Interviewer: The target is a dihydroorotate dehydrogenase electron transfer subunit from Chloroflexota: MSILHNEVGRAGSLVLPTPFPIRTVEIDNYRTKTFTLDLSLNAQPGQFVMAWLPRFDEKPFSLVSADPVTLMVTAVGPFTNLLHGMGPGDLLWIRGPFGKGYRLPDRVLRVAFVGGGYGVAPLLWLARAWRQKLKALTVIIGAGTAADLLYFNRFSALKKNEKGGSARIDLLTCTEDGSAGYAGRVTDLLADSLAPGEIDLVCACGPHGMLAAIDRLGHEQGVPRQLSWEAYMRCAVGICGSCELNGSVLCLDGPVLEHR

The starting minibinder is: MSKVRKRLLRLLSFLLEKNPGYTEENKKKLESMSDEQLRRLYDLVKEAWDKAREEIQKEAGKFENPEELPKWIQDDIEKPFYKYVFEKFREI

In silico complex, binder last:
Amino acid sequence: MSILHNEVGRAGSLVLPTPFPIRTVEIDNYRTKTFTLDLSLNAQPGQFVMAWLPRFDEKPFSLVSADPVTLMVTAVGPFTNLLHGMGPGDLLWIRGPFGKGYRLPDRVLRVAFVGGGYGVAPLLWLARAWRQKLKALTVIIGAGTAADLLYFNRFSALKKNEKGGSARIDLLTCTEDGSAGYAGRVTDLLADSLAPGEIDLVCACGPHGMLAAIDRLGHEQGVPRQLSWEAYMRCAVGICGSCELNGSVLCLDGPVLEHR
Amino acid sequence: MSKVRKRLLRLLSFLLEKNPGYTEENKKKLESMSDEQLRRLYDLVKEAWDKAREEIQKEAGKFENPEELPKWIQDDIEKPFYKYVFEKFREI
């Protein structure tokens, strides 16, 4: 990769869509790929970008990394199917970062991350960012099936690299059909993890039903939650209002919302 | 303060801060503007933003070397857009 590409791609934030080459594509499973771009942004875990394909569509993606910009893309519709056909050197148009990310409160040292499906994307970055600040990190990832579990190997690599001074990482997996890990839902594992009273904060990203269940569980246990909600995004800058959720405009106030 | 006013102030502040000439005194001016003034500025900004996106979409395919696009967008589209937003803000 030339120095010129990296320097051209460095930006604090982008209001208008700007094209950058795809640098690498890694296959994660049968329908998910991780794209790294020749672009670096000044962003925080839990923020997102809008990826644009001119004359076609524009979709939000939570960042796996900002330096370089890294997006996990699961093929779930026409836009992501088209993006899956792209490779190194092809242009993806980016604007962002947008939204507010996760925040580590003072005195919080023991945290649980809960990711469902492709919601694991921002949590991988969050783990890398917080591991030196925490004593313990419990990571729970789940999917419908073993084939749909994402980023297990990437979280395992973080666990294998733990040393003195960084968080002890416990990695738990589940599948709803029982094909891998615990047979059940992430909330079952989270409840078990919360029961000893040794988790100070829950950070989560995934389907709305999962987040609602985590919110209820955290409320019952008196544990604060930071939950990244998904909504339909068009403008991402607060103009259109399509990303409103229960009175919050997610592109401005979220997507990560604090729940107490 | 109304939800609409809050959204307009947040958006306009974000865009105006891209100008190196935007000061604390400008911020106070923005926060003191009436709802009608904020709406007028927003309408101008939205029109310019839509035109900038349309221009990028229309002209980007004309570049033989895609590596020129980020600089062209920055210099010929974004900087004039931020300047326009600031100029309209000052005129109100």

Where do they meet?

Designer: Binder helices 1, 3 and 4 cover the target's loop around Val15 and Leu16, strands bearing Trp52 and Trp93, and a stretch from Val237 to Asp253. All structures and binding effects here are computed and would need experimental confirmation. Each candidate is compared with the reference, the best design so far.

Interviewer: What about the binder's arginine 7 to asparagine, with proline 66 to valine?

Designer: Predicted affinity falls. Arg7 rests against target Val249 and Pro66 against target Leu91. The candidate has no reliable pose, so neither mutation can be singled out.

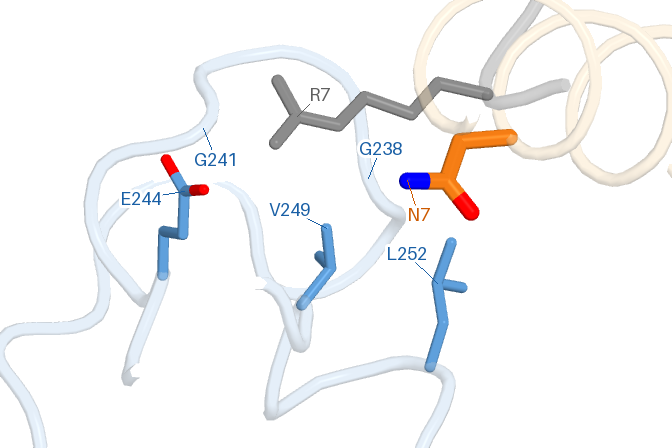
Arginine 7 to asparagine near target Glu244 and Val249, with the old side chain gray, the new one orange and target residues blue. Throughout, dashed lines are the polar contacts of just the one model drawn; some don't hold up in repeat predictions, and the text doesn't count them.

Interviewer: Proline 70 to isoleucine and glutamate 78 to valine?

Designer: Again predicted affinity falls, with the pose uncertain. In helix 4, Pro70 touches target Val8 and Thr18, while Glu78 hydrogen-bonds to the backbone of target Leu16. Valine's side chain cannot make that bond, which may contribute.

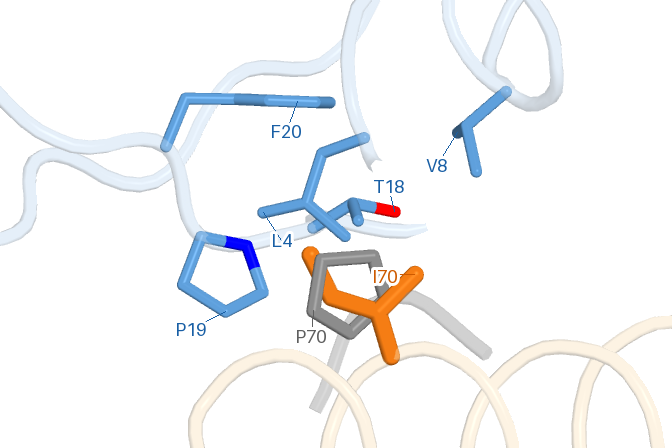
Proline 70 to isoleucine beside target Val8, Thr18 and Pro19.

Interviewer: Leucine 11 to serine, plus tyrosine 42 to phenylalanine?

Designer: Predicted affinity rises, and this becomes the reference. In helix 1, Leu11 lies against target Val237 and Ile239; the smaller serine hydrogen-bonds to Val237's backbone and fits against Gly238. Phe42 keeps tyrosine's contact with Ile239, suggesting the hydroxyl is dispensable. Binder Phe14 also gains target Phe98.

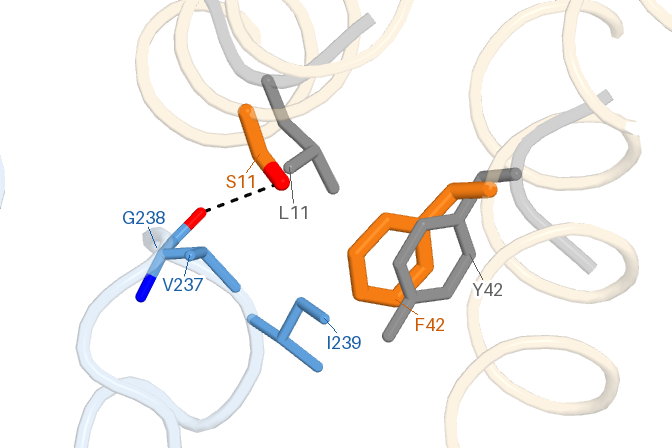
Leucine 11 to serine and tyrosine 42 to phenylalanine at target Val237, Gly238 and Ile239.

Interviewer: Proline 20 to threonine and isoleucine 56 to lysine?

Designer: Predicted affinity falls sharply, and no dependable pose emerges. Pro20, in a loop, only grazes the target, but Ile56 in helix 3 nestles against target Leu16 and Trp52. Putting a charge in that greasy patch is the likelier problem.

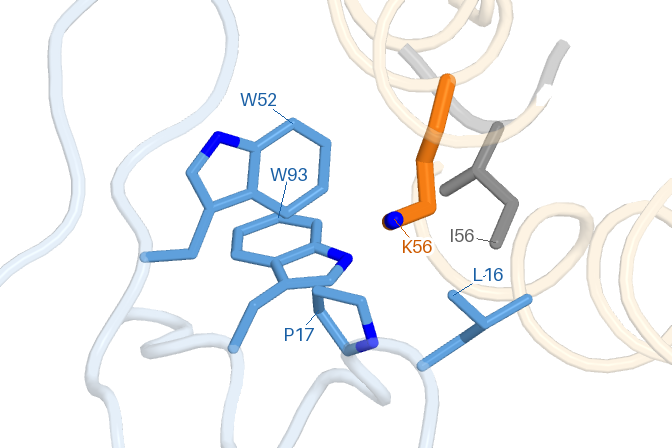
Isoleucine 56 to lysine among target Leu16, Pro17, Trp52 and Trp93.

Interviewer: Lysine 58 to tyrosine, with lysine 71 to arginine?

Designer: Predicted affinity holds about level, so the reference stays. Position 58 makes no lasting contact either way, and position 71 loses only a faint touch on target Ile3.

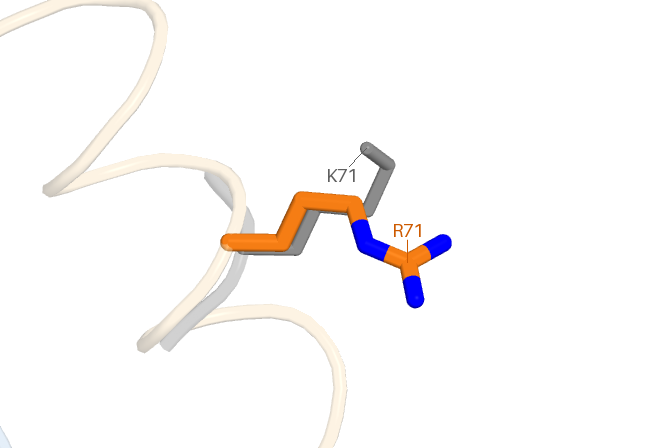
Lysine 71 to arginine, with no target residue close enough to draw.

Interviewer: What of glutamate 17 to tryptophan, lysine 18 to tyrosine, arginine 53 to leucine and proline 70 to tryptophan together?

Designer: There is a large fall in predicted affinity, and the binder shifts. Leu53 gives up arginine's salt bridge to target Glu58, a plausible cost. Trp70 trades target Ile3 and Leu4 for Pro19 and Trp93. Tyr18, like lysine, hydrogen-bonds to target Ser13, while Trp17 finds no stable partner. The added aromatic contacts evidently do not compensate.

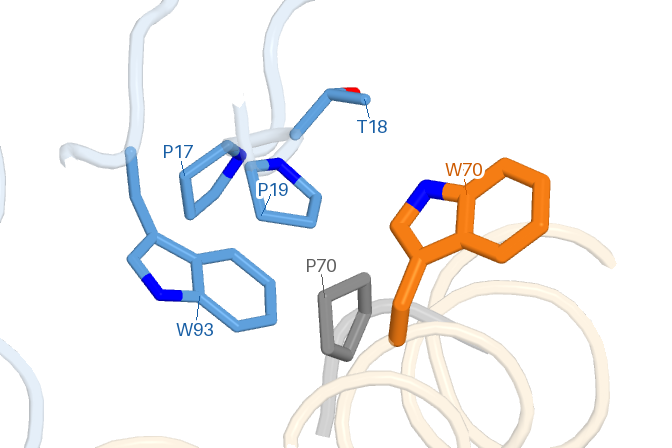
Proline 70 to tryptophan near target Thr18, Pro19 and Trp93, with the old binder laid onto the new pose.

Interviewer: Arginine 7 to valine and phenylalanine 42 to leucine?

Designer: Predicted affinity falls. Both keep their target partners, Val249 and Ile239 respectively, but the pose moves. Binder Arg10, Phe14 and Leu15 each lose a contact, so the shorter side chains may seat helix 1 less well.

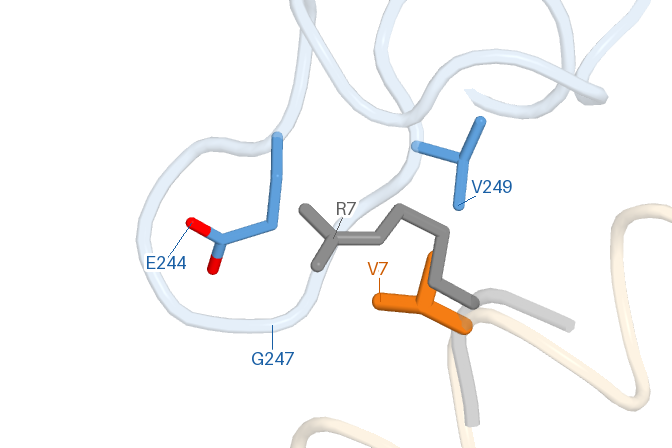
Arginine 7 to valine near target Glu244, Gly247 and Val249, with the old binder laid onto the new pose.

Interviewer: Isoleucine 56 to methionine, alongside glutamate 78 to methionine?

Designer: Predicted affinity falls steeply, leaving no trustworthy pose. Both original residues touch target Leu16. Methionine is hydrophobic but lacks isoleucine's branched shape, and it cannot replace glutamate's backbone hydrogen bond. Either could matter.

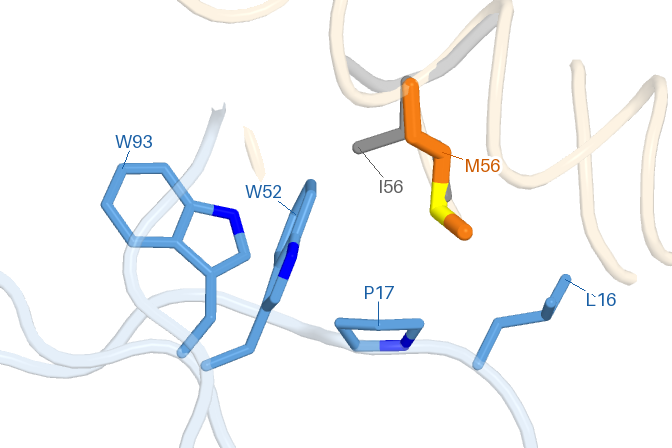
Isoleucine 56 to methionine near target Leu16 and Trp52, with the candidate laid onto the reference pose.

Interviewer: Lysine 18 to arginine and proline 20 to aspartate?

Designer: Here predicted affinity falls. Arg18 retains the hydrogen bond to target Ser13 and adds Val15, while Asp20 loses proline's marginal contact. Elsewhere, the binder lets go of target Phe98 and Leu252's backbone. The local changes do not readily explain this.

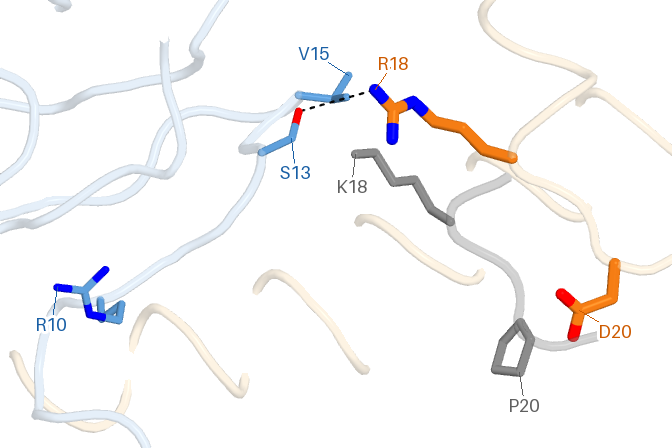
Lysine 18 to arginine and proline 20 to aspartate near target Arg10, Ser13 and Val15.

Interviewer: Lysine 3 to arginine, with glutamate 78 to aspartate?

Designer: The pair makes predicted affinity fall. Arg3 preserves lysine's salt bridge to target Glu244. Aspartate, one carbon shorter than glutamate, loses the hydrogen bond to target Leu16 and scarcely reaches it. That suggests length matters at 78, even with the charge kept.

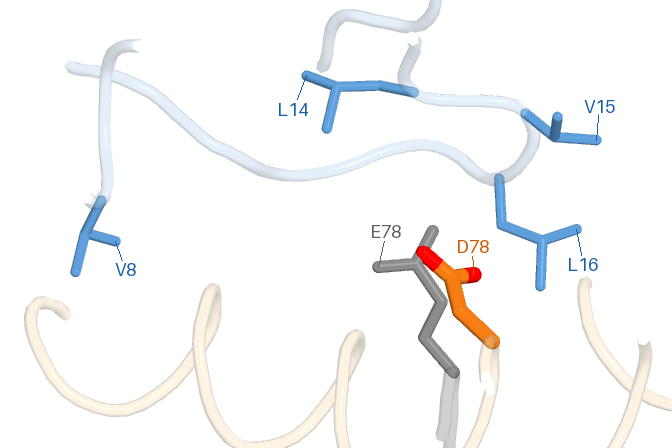
Glutamate 78 to aspartate beside target Val15 and Leu16.

Interviewer: Arginine 10 to glutamate and proline 20 to isoleucine?

Designer: Predicted affinity falls. Binder Arg10 forms a salt bridge with target Asp253 and both packs against and hydrogen-bonds to Leu252. Glutamate pairs with target Lys100 instead, but loses Leu252 and puts a negative charge near Asp253, probably a poor exchange. Ile20 makes no consistent contact.

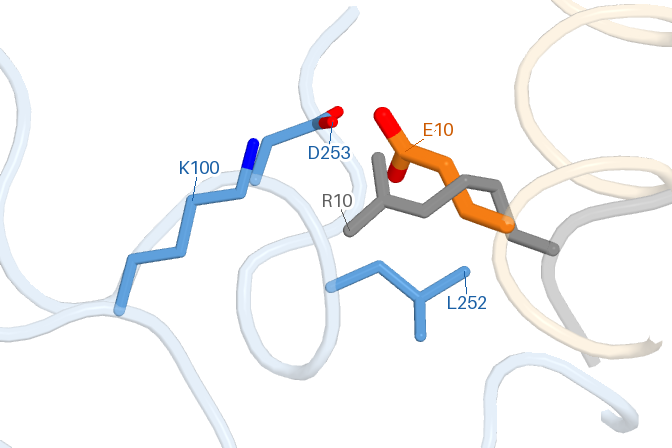
Arginine 10 to glutamate among target Lys100, Leu252 and Asp253.

Interviewer: Aspartate 50 to tyrosine and glutamine 74 to serine?

Designer: Predicted affinity rises substantially, giving a new reference. Asp50 in helix 3 has no regular partner, whereas tyrosine reaches target Ile239, and binder Trp49 gains a hydrogen bond to target Val15's backbone. Ser74 drops only glancing contacts. Covering hydrophobic Ile239 with a ring seems the likeliest cause, though the mutations come together.

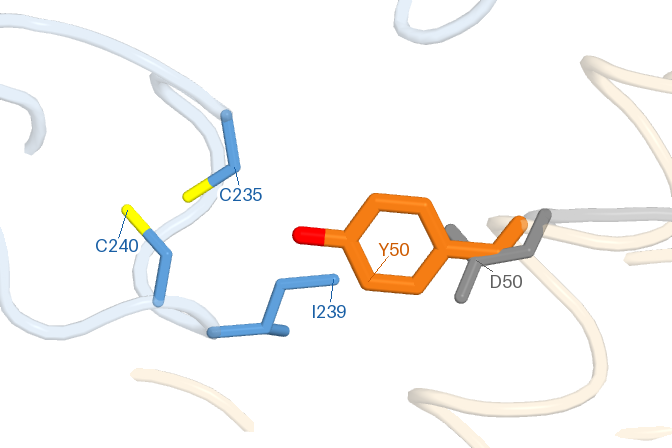
Aspartate 50 to tyrosine near target Cys235, Ile239 and Cys240.

Interviewer: Lysine 3 to arginine, serine 11 to alanine, lysine 18 to glutamine and alanine 60 to serine?

Designer: Predicted affinity rises, and all four carry forward. Lys3 only brushes target Glu244 in the reference; Arg3 takes over that salt bridge from binder Arg7 and touches target Gly247. Ala11 stays against target Gly238 without serine's hydrogen bond, so smallness may matter more than polarity. Gln18 loses the bond to target Ser13, and Ser60 keeps target Trp93. No single mutation can take the credit.

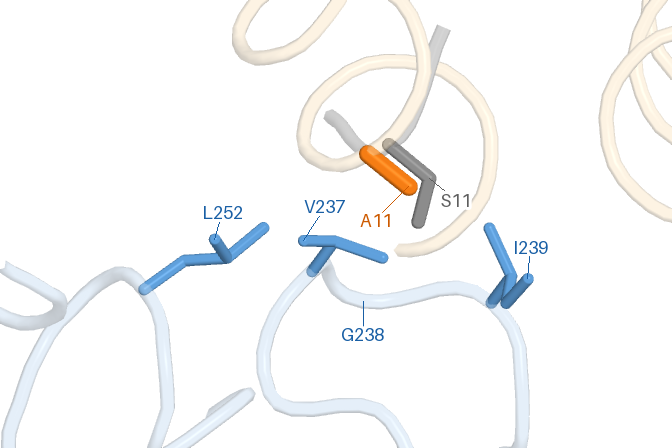
Serine 11 to alanine beside target Val237, Gly238, Ile239 and Leu252.

Interviewer: Glutamate 17 to arginine, plus phenylalanine 42 to lysine?

Designer: Predicted affinity falls. Position 17 stays out of steady contact. Unlike phenylalanine, Lys42 hardly meets target Ile239, and binder Tyr50 loses it too. New polar contacts elsewhere apparently cannot offset uncovering that hydrophobic residue.

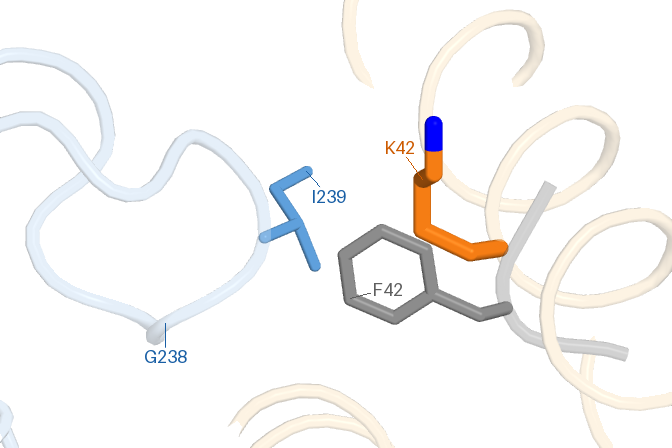
Phenylalanine 42 to lysine near target Gly238 and Ile239.

Interviewer: Which design comes out best overall?

Designer: The one carrying Arg3, Ala11, Gln18, Phe42, Tyr50, Ser60 and Ser74. Its predicted affinity is far above the starting design's, and its interface is confidently modelled: MSRVRKRLLRALSFLLEQNPGYTEENKKKLESMSDEQLRRLFDLVKEAWYKAREEIQKESGKFENPEELPKWISDDIEKPFYKYVFEKFREI

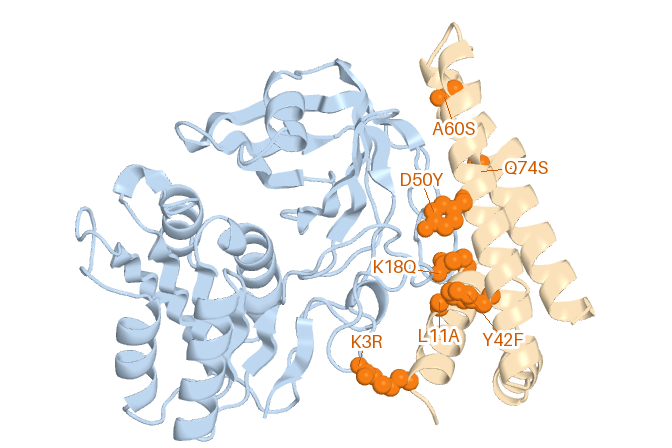
The final complex, with the target pale blue, the binder pale orange and side chains differing from the start as orange spheres.

Interviewer: What does this target want from a binder?

Designer: The predictions favor aromatic cover for target Ile239 from binder Phe42, Trp49 and Tyr50, with a small residue at 11 against target Gly238. Binder Phe14 bridges target Val15, Phe98, Val237 and Leu252. They also favor branched, hydrophobic Ile56 against target Leu16, Trp52 and Trp93, and the full reach of Glu78 toward target Leu16.

Around those patches, they favor arginines at binder positions 3, 10 and 53, pairing with target Glu244, Asp253 and Glu58, and keeping Arg7 against target Val249. They disfavor lysine at 42 or 56, charge reversal at 10, shortening 78, and replacing Pro70 with bulkier residues. Because every candidate combines mutations, these preferences for individual positions remain inferences.